# Shaping a minibinder against a Nocardia gp31 C-terminal domain protein

The target is a minor tail protein gp31 C-terminal domain-containing protein from Nocardia, possibly just one domain of it: MTIIADRIIDIGHSRAVRQIAFTARDIRKDHSGSGVVIRYNHLVEILPDGSFTSPDLDPGPADVTIGNQVYPILVPDTGGTVKLWDLLDAHLPLPPSTGLSDYVRNAGGVDRIVWMTEAEFTALPARDPNTTYLTY

The starting design is an 86-residue minibinder: GHHRTYEKLLRYPLPAPGRKVTAHLPLNGRTITATARNERTPDLPYRVDVTAKDEDGNDVPVLAALDLEGDPPRLNLRIMLREEDN

A model of the two together, with the target as the first chain:
């Protein structure tokens, strides 16, 4: 279960959007296996300062509706609170969200990607420090 | 001290149901191991388990987004390593 919280404002810092909706992408069993999660809009009010906090959401694929735009997300199973921005995916540029955090995106670059078996990886004589190894 | 967050973004095809992919990725001089397991069943068609650990076995924050427009779907991972900078 995970709570999603963030601030939604327009470029003029006004609350143009009064509600945000969360919807499971398809009908599924809930995270405990005892219930059914249905494909129904769960509306969350946006406060005058643009902030919102969802209830504790069932993990899995979901859609977020903001105004008339729909964005796919995966609700994680964290037992805590995450920012909506972090779930909207790396496809969007991350804006500066605060002046208080030092944040290094992609650690200054994009790694080389190499696929191999777990056995091949274990047998490597040395790892390349600029390579991400995906093992299967 | 100050905190600095090192982020790694990783995108790859979701493994077949019941299978996993493990990423061994360099991040700020460390190796982070991020494992995504496709736990989809007919009853739980969207279940994907994602965990990440450092070299000492400590949990590393990881967030996942599933891009359903592809076949197979693509998994996007955001691995976040927070270091205290004194």
């Amino acid at each position: 279960m995970t709570i999603i919280a963030d601030r939604i404002i327009d470029i003029g810092h006004s609350r143009a959007v009064r509600q945000i909706a969360f919807t499971a992408r398809d009908i599924r069993k809930d995270h405990s296996g005892s219930g059914v999660v249905i494909r129904y809009n769960h509306l969350v009010e946006i406060l005058p300062d643009g902030s919102f906090t969802s209830p504790d959401l069932d993990p899995g694929p979901a859609d977020v509706t903001i105004g008339n735009q729909v964005y796919p997300i995966l609700v994680p199973d964290t037992g805590g609170t995450v920012k909506l921005w972090d779930l909207l995916d790396a496809h969007l540029p991350l804006p500066p969200s605060t002046g208080l955090s030092d944040y290094v995106r992609n650690a200054g670059g994009v790694d080389r990607i190499v696929w191999m078996t777990e056995a091949e990886f274990t047998a490597l004589p040395a790892r390349d420090p600029n390579t991400t190894y995906l093992t299967y | 001290g100050h905190h600095r967050t090192y982020e790694k973004l990783l995108r790859y095809p979701l493994p077949a149901p019941g299978r996993k992919v493990t990423a061994h990725l360099p991040l700020n001089g460390r190796t982070i191991t991020a494992t995504a397991r496709n736990e989809r069943t007919p009853d739980l068609p969207y279940r994907v388990d994602v965990t990440a650990k450092d070299e000492d076995g400590n949990d590393v924050p990881v967030l996942a987004a599933l891009d359903l427009e592809g076949d197979p779907p693509r998994l996007n991972l955001r691995i976040m390593l927070r270091e205290e900078d004194n």

At the outset, binder strand 1 pairs with the target backbone from Asp102 to Ala107. Strand 2 pairs with target Tyr133 and Thr135, beside a hydrophobic patch formed by Trp115 and Leu134. Elsewhere, a binder loop reaches target Asp26 and Lys29, and strands 5 and 6 meet target Asp86. All structures and binding changes here are computed predictions, with no measurement to confirm them.

## The rim of the interface

Q: What do Asp43Glu, in a binder loop, and Ala64Met, in strand 5, do together?

A: Predicted affinity holds about level, so the starting design remains the current lead. Glu43 keeps the negative charge but loses the salt bridge to target Lys29, and Met64 only grazes the surface around target Pro76 and Thr78. The binder shifts, giving its Tyr46 new contacts that may offset the loss.

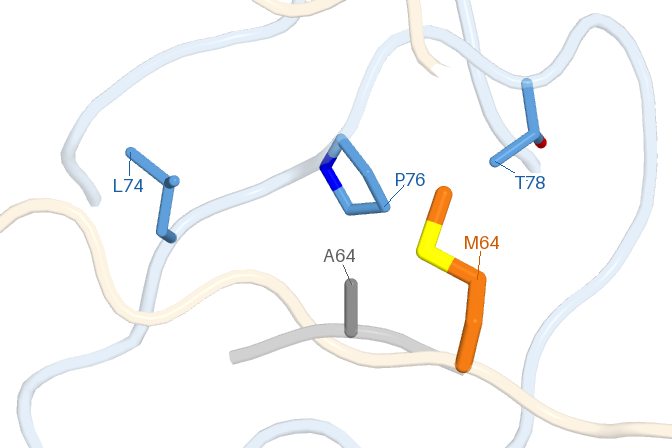
Ala64Met near target Leu74, Pro76 and Thr78, with the old side chain gray, the new one orange and target residues blue. In every panel, a dashed line is a polar contact in that particular model; some don't hold up in repeat predictions, and the text doesn't count them.

Q: How does Lys20His, in strand 2, fare alongside Ala64Leu?

A: The variant scores about the same as the current lead and is set aside. His20, like the lysine, merely skims target Thr135 and Tyr136, and Leu64 finds no stable partner. The pose moves and strand 1 trades some backbone hydrogen bonds for others, apparently an even exchange.

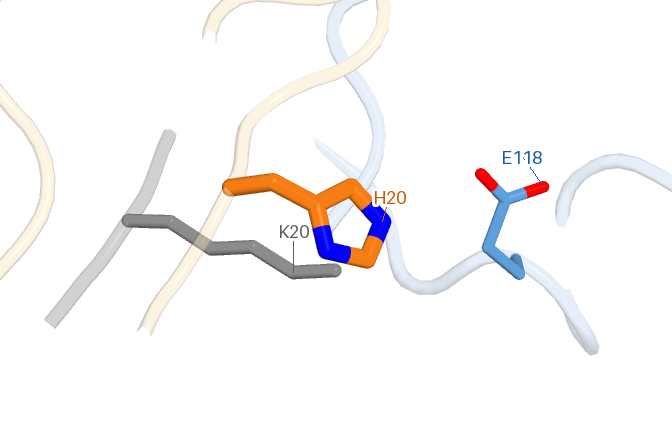
Lys20His beside target Glu118.

## Strand 2 and the target's C-terminal strand

Q: What follows from His24Glu, in strand 2, and the loop substitution Tyr46Lys?

A: Predicted affinity falls steeply, and the binder can no longer be placed reliably. His24 lies against target Phe121, Tyr133 and Thr135 and hydrogen-bonds to Thr135, while binder Tyr46 hydrogen-bonds to target Asp26. Flexible, charged side chains probably replace these rings poorly, though either substitution could be responsible.

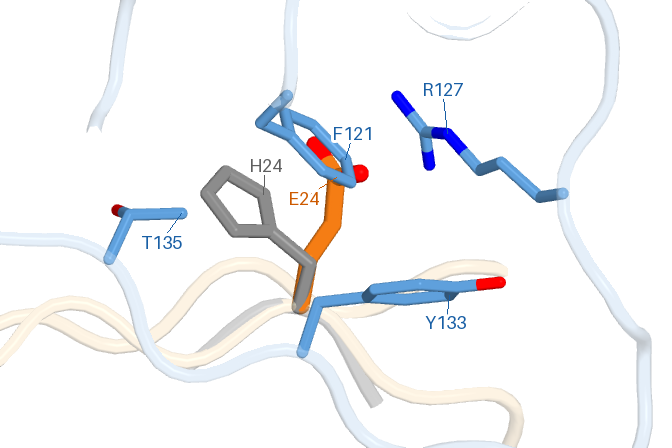
His24Glu laid onto the earlier pose, with target Phe121, Arg127, Tyr133 and Thr135.

Q: What about His24Asn, combined with Arg47Asn in a loop and Arg78His in strand 6?

A: This variant scores far below the current lead, with no dependable pose. Asparagine can hydrogen-bond but lacks the ring that His24 sets against the target's aromatics. Arg78 also gives up its salt bridge to target Asp86, whereas Arg47 has little contact to lose.

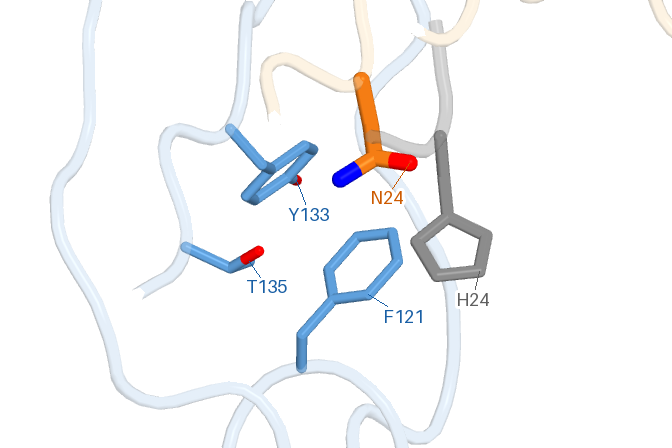
His24Asn with target Phe121, Tyr133 and Thr135.

Q: Suppose His24Asn comes instead with Val21Ser, in strand 2, and Ala65Arg, in strand 5?

A: Again predicted affinity falls sharply and the pose is uncertain. Val21 covers target Trp115 and Leu134, a greasy surface ill suited to serine. Every variant lacking His24 fares badly, which suggests that the histidine matters, although none changes it alone.

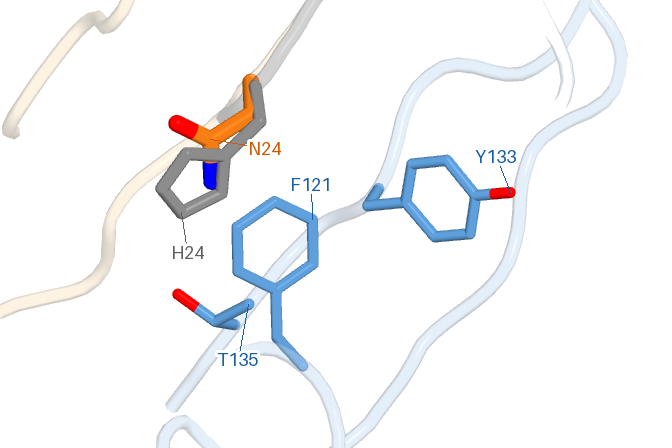
His24Asn laid onto the earlier pose, among target Phe121, Tyr133 and Thr135.

Q: Where do Leu25Met, in strand 2, and Asp49Asn, in strand 4, leave the design?

A: Predicted affinity rises, and this variant becomes the current lead. Met25 keeps the leucine's contact with target Thr132. Binder Asp49 has no steady partner, but Asn49 lightly touches target Asp10, so removing a negative charge may ease the approach to that acid. Binder Thr31 also gains a hydrogen bond to target Arg127. Neither substitution can be credited separately.

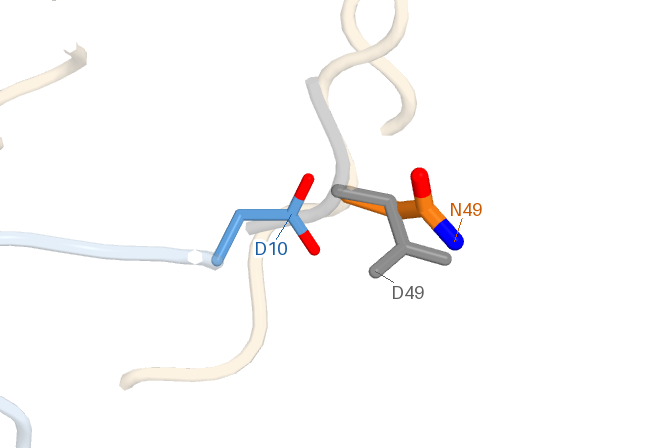
Asp49Asn near target Asp10, with the old binder laid onto the new pose.

## Strand 1 and the surface around target Trp85

Q: What happens when strand 1 takes both Thr5Ile and Glu7Gln?

A: The variant scores above the current lead and replaces it. Position 5 loses its backbone bonds to target Asp102 and Val104. Position 7 loses its own backbone pairing and a salt bridge to target Arg105, settling against target Leu92 instead. In return, binder Leu9 pairs with target Arg105, Leu10 meets target Val104, and Arg11 hydrogen-bonds to the backbone of target Ser101. A later stretch of strand 1 now occupies the site, and this register seems to fit better.

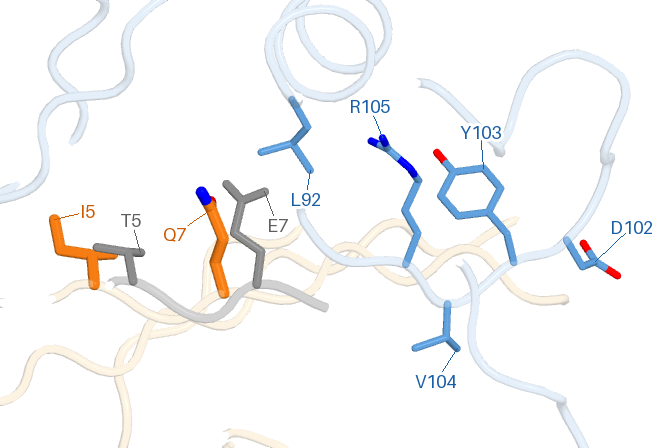
Glu7Gln and Thr5Ile with target Leu92 and Asp102 through Arg105.

Q: How does the design respond to Leu9Asn, in strand 1, with Ala23Ile, in strand 2?

A: Its predicted affinity falls. Leu9 rests on Trp85, Asp89 and Leu92 of the target, whereas Asn9 offers just a hydrogen bond to Asp89, and the strand slips back toward its old register. Ile23 gains contact with target Leu134, so the loss of the hydrophobic leucine is the likelier cause.

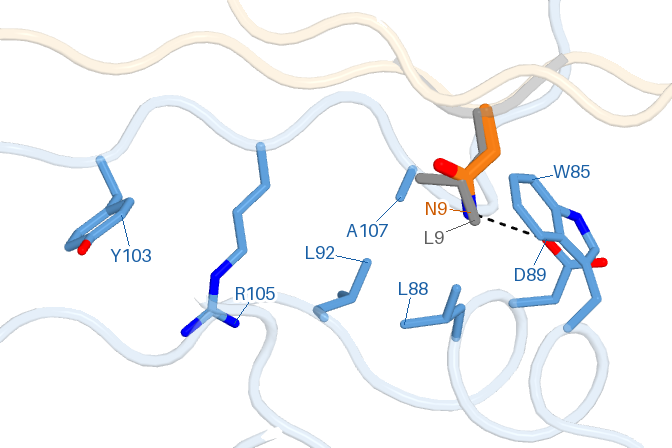
Leu9Asn among target Trp85, Leu88, Asp89, Leu92 and Arg105.

Q: What is the effect of Ala65Gly, in strand 5, plus Arg74Ser, in strand 6?

A: The pair scores below the current lead. Glycine removes the methyl group that leans on target Trp85 and may loosen the strand. Serine, short and neutral, loses the arginine's salt bridge to target Asp102. Both losses could contribute.

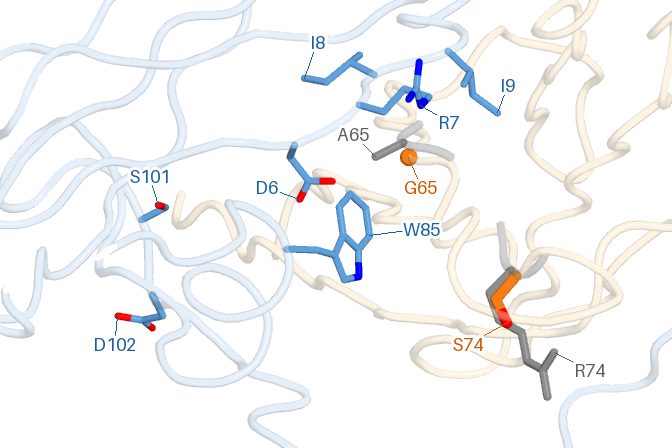
Ala65Gly and Arg74Ser with target Asp6 through Ile9, Trp85, Ser101 and Asp102.

Q: What comes of Leu10Trp, in strand 1, together with Ala64Leu?

A: Predicted affinity falls a long way, and no clear binding mode emerges. In the current lead, Leu10 sits against target Val104, and Ala64 both touches target Ile9 and pairs with its backbone. Larger side chains may crowd either spot. Leu64 appears in an earlier, neutral variant, but position 64 is hardly engaged there, so that result does not clear it here.

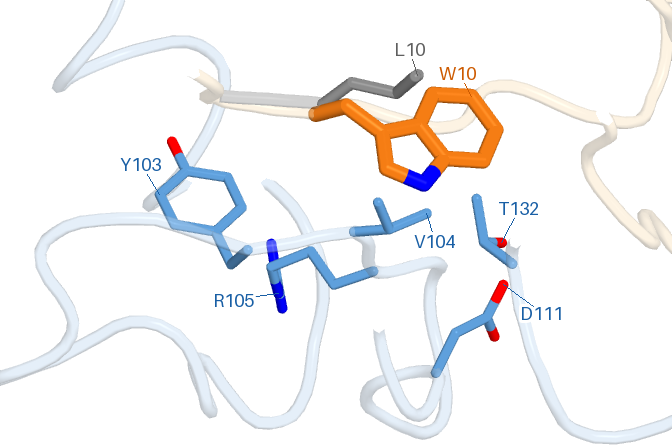
Leu10Trp laid onto the earlier pose, near target Tyr103, Val104, Arg105, Asp111 and Thr132.

Q: How does Leu9Asn do when its partner is Asn76Leu, in strand 6?

A: It scores below the current lead. Leu76 keeps that position's contact with target Trp85, but Asn9 only brushes target Asp89. The pose shifts, and binder Leu10 and Arg11 lose their hold on target Val104 and Tyr103. The repeated pattern suggests that Leu9 keeps strand 1 in register.

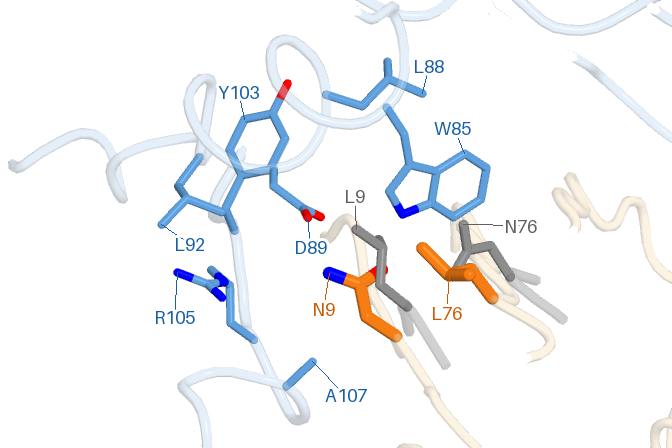
Leu9Asn and Asn76Leu with target Trp85, Leu88, Asp89 and Leu92.

Q: What do Arg11Val, in strand 1, and the loop substitution Glu69Ile bring?

A: They bring a large fall in predicted affinity. Arg11 lies along target Tyr103, pairs with its backbone and hydrogen-bonds to target Ser101, while Glu69 forms a salt bridge with target Lys83. Neither replacement keeps a stable contact, and the binder moves. Short hydrophobic side chains probably lack the reach and polarity these partners need.

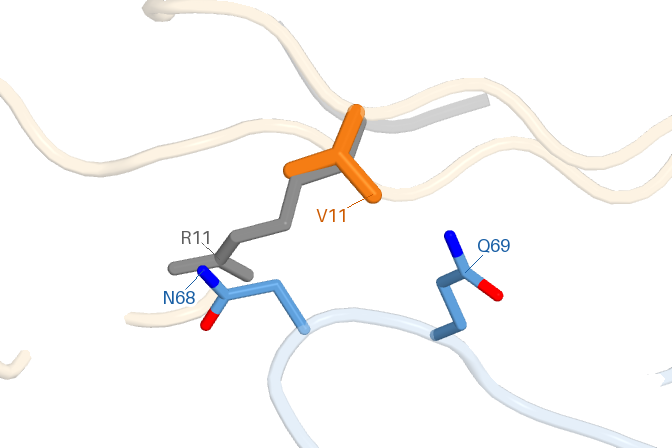
Arg11Val with target Asn68 and Gln69, the old binder laid onto the new pose.

## Strand 5 and its neighbors

Q: How do Glu39His, in a loop, and Leu63His, in strand 5, compare with the current lead?

A: The variant scores below it. Leu63 nestles among target Ile8, Ile66, Tyr71 and Trp85, but the more polar His63 leaves this hydrophobic cluster as the pose shifts. Position 39 has no lasting contact in either form, which points to position 63 without proving it.

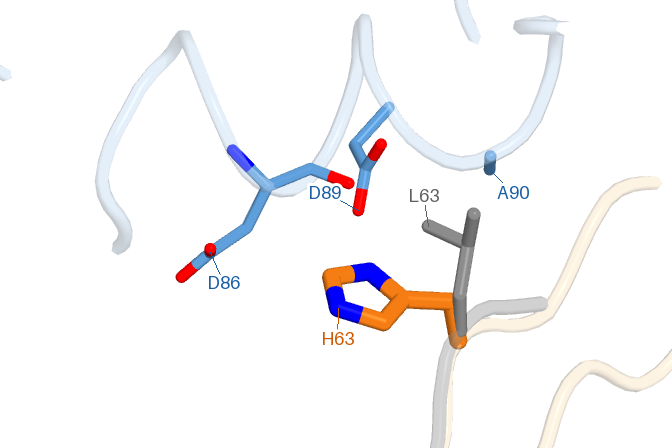
Leu63His with target Asp86, Asp89 and Ala90, the old binder laid onto the new pose.

Q: What results from combining Ala23Ile, Ala65Met and Glu69Asp?

A: Predicted affinity rises, and all three pass into the current lead. Where Ala65 rests only on target Trp85, the long, flexible methionine also reaches target Asp6, Arg7, Ile8 and Leu84. Ile23 fills space against target Leu134, and Asp69 preserves the salt bridge to target Lys83. The added packing plausibly outweighs the contacts lost by binder Tyr12 and Leu63, though each substitution's share is unknown.

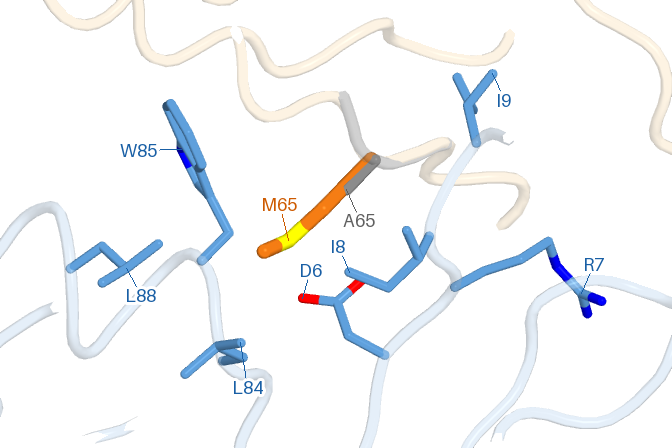
Ala65Met among target Asp6 through Ile9, Leu84, Trp85 and Leu88.

Q: What does Val62Leu, in strand 5, do in company with Arg74Ala?

A: The variant scores below the current lead. Leu62 makes fuller contact with target Ile11, but Ala74 forfeits the salt bridge to target Asp102, and strand 1 slides toward its original pairing. With serine and alanine both appearing in poorer variants, Arg74 looks worth keeping.

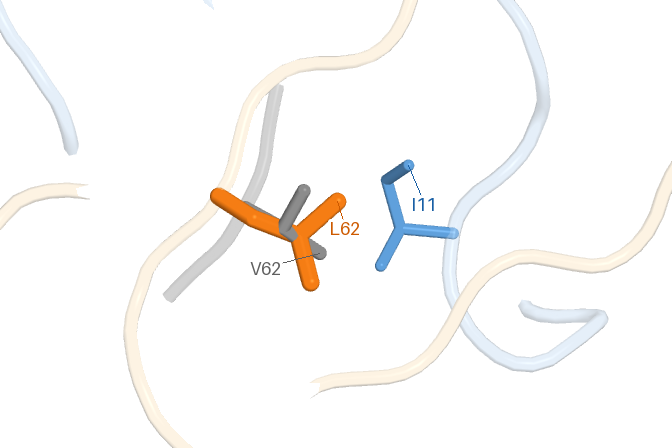
Val62Leu beside target Ile11.

Q: What is the outcome of Pro13Lys, in strand 1, with Leu68Ile, in a loop?

A: Predicted affinity falls heavily. Pro13 fits against target Asp102 and Trp115, whereas lysine loses the tryptophan and scarcely reaches the aspartate despite its opposite charge. The pose also shifts. Leu68 has only a glancing contact with target Arg7, so the compact proline ring may be the greater loss.

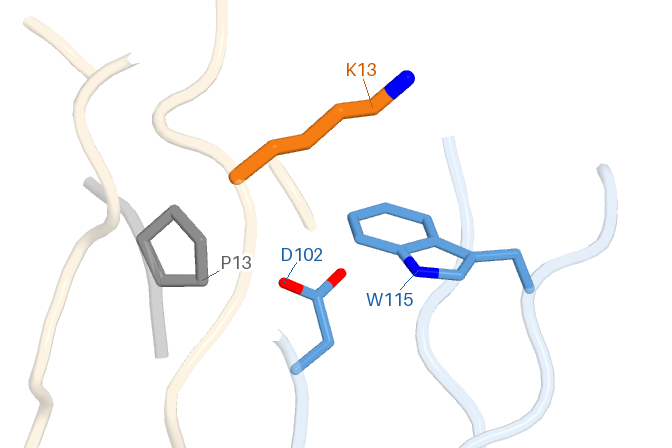
Pro13Lys with target Asp102 and Trp115.

Q: How does strand 5 take the adjacent substitutions Met65Gln and Leu66Val?

A: This variant scores far below the current lead. Gln65 gains a hydrogen bond to target Asp6 but lets go of target Arg7 and Leu84. Val66 still touches target Ile9 but loses both packing and backbone pairing with target Arg7. The new polar contact seems a poor return for lost hydrophobic fit and strand pairing.

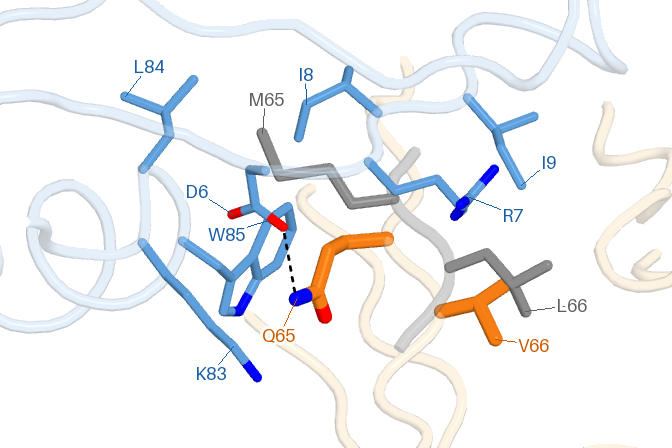
Met65Gln and Leu66Val with target Asp6 through Ile9 and Lys83 through Trp85.

Q: What happens with Gln7Glu, in strand 1, and Leu75Phe, in strand 6?

A: Predicted affinity falls sharply. Glu7 recovers its salt bridge to target Arg105 and its old backbone bonds, while binder Leu9 loses target Leu92 and its pairing with Arg105. The attractive charge pair may hold strand 1 in the less favorable register. Position 75 only skims target Ile9 either way, so the contacts leave the phenylalanine's role unexplained.

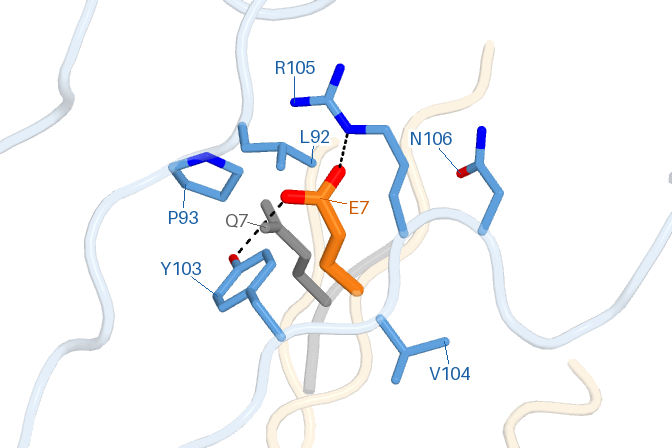
Gln7Glu with target Leu92, Pro93 and Tyr103 through Asn106.

## The whole interface

The best design overall carries Thr5Ile, Glu7Gln, Ala23Ile, Leu25Met, Asp49Asn, Ala65Met and Glu69Asp. It scores far above the start, and its interface is predicted with confidence.

Its sequence is: GHHRIYQKLLRYPLPAPGRKVTIHMPLNGRTITATARNERTPDLPYRVNVTAKDEDGNDVPVLAMLDLDGDPPRLNLRIMLREEDN

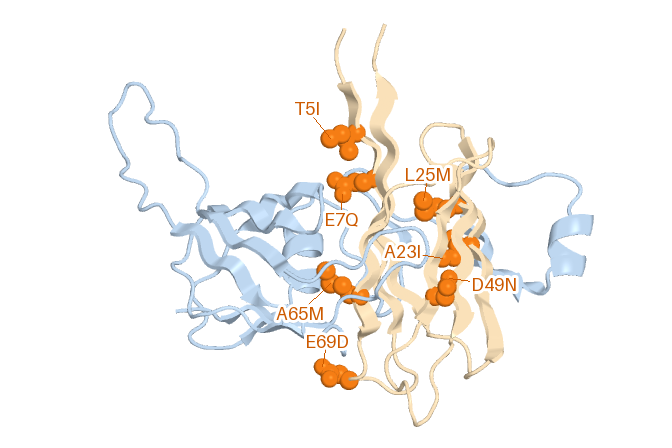
The final complex, with the target pale blue, the binder pale orange and side chains that differ from the start as orange spheres.

The predictions favor a binder that pairs backbones with three stretches of the target. Binder Leu9 and Arg11 pair with target Arg105 and Tyr103, binder Thr22 and His24 with target Thr135 and Tyr133, and binder Ala64 and Leu66 with target Ile9 and Arg7.

Side-chain preferences are inferred, since the substitutions always come in groups. The favored designs place hydrophobic Leu9 and Met65 around target Trp85, Leu63 against target Ile66 and Tyr71, and Pro13, Val21 and Ile23 over the target's Trp115 and Leu134 patch. They keep the His24 ring beside target Phe121, an arginine at position 74 for target Asp102, and an acid at position 69 for target Lys83. Neutral amides appear preferable to acids at binder positions 7 and 49.

The predictions argue against polar replacements at the hydrophobic anchors, against enlarging binder positions 10 and 64 together, and against adding a salt bridge or hydrogen bond at the cost of the packing and strand register around it.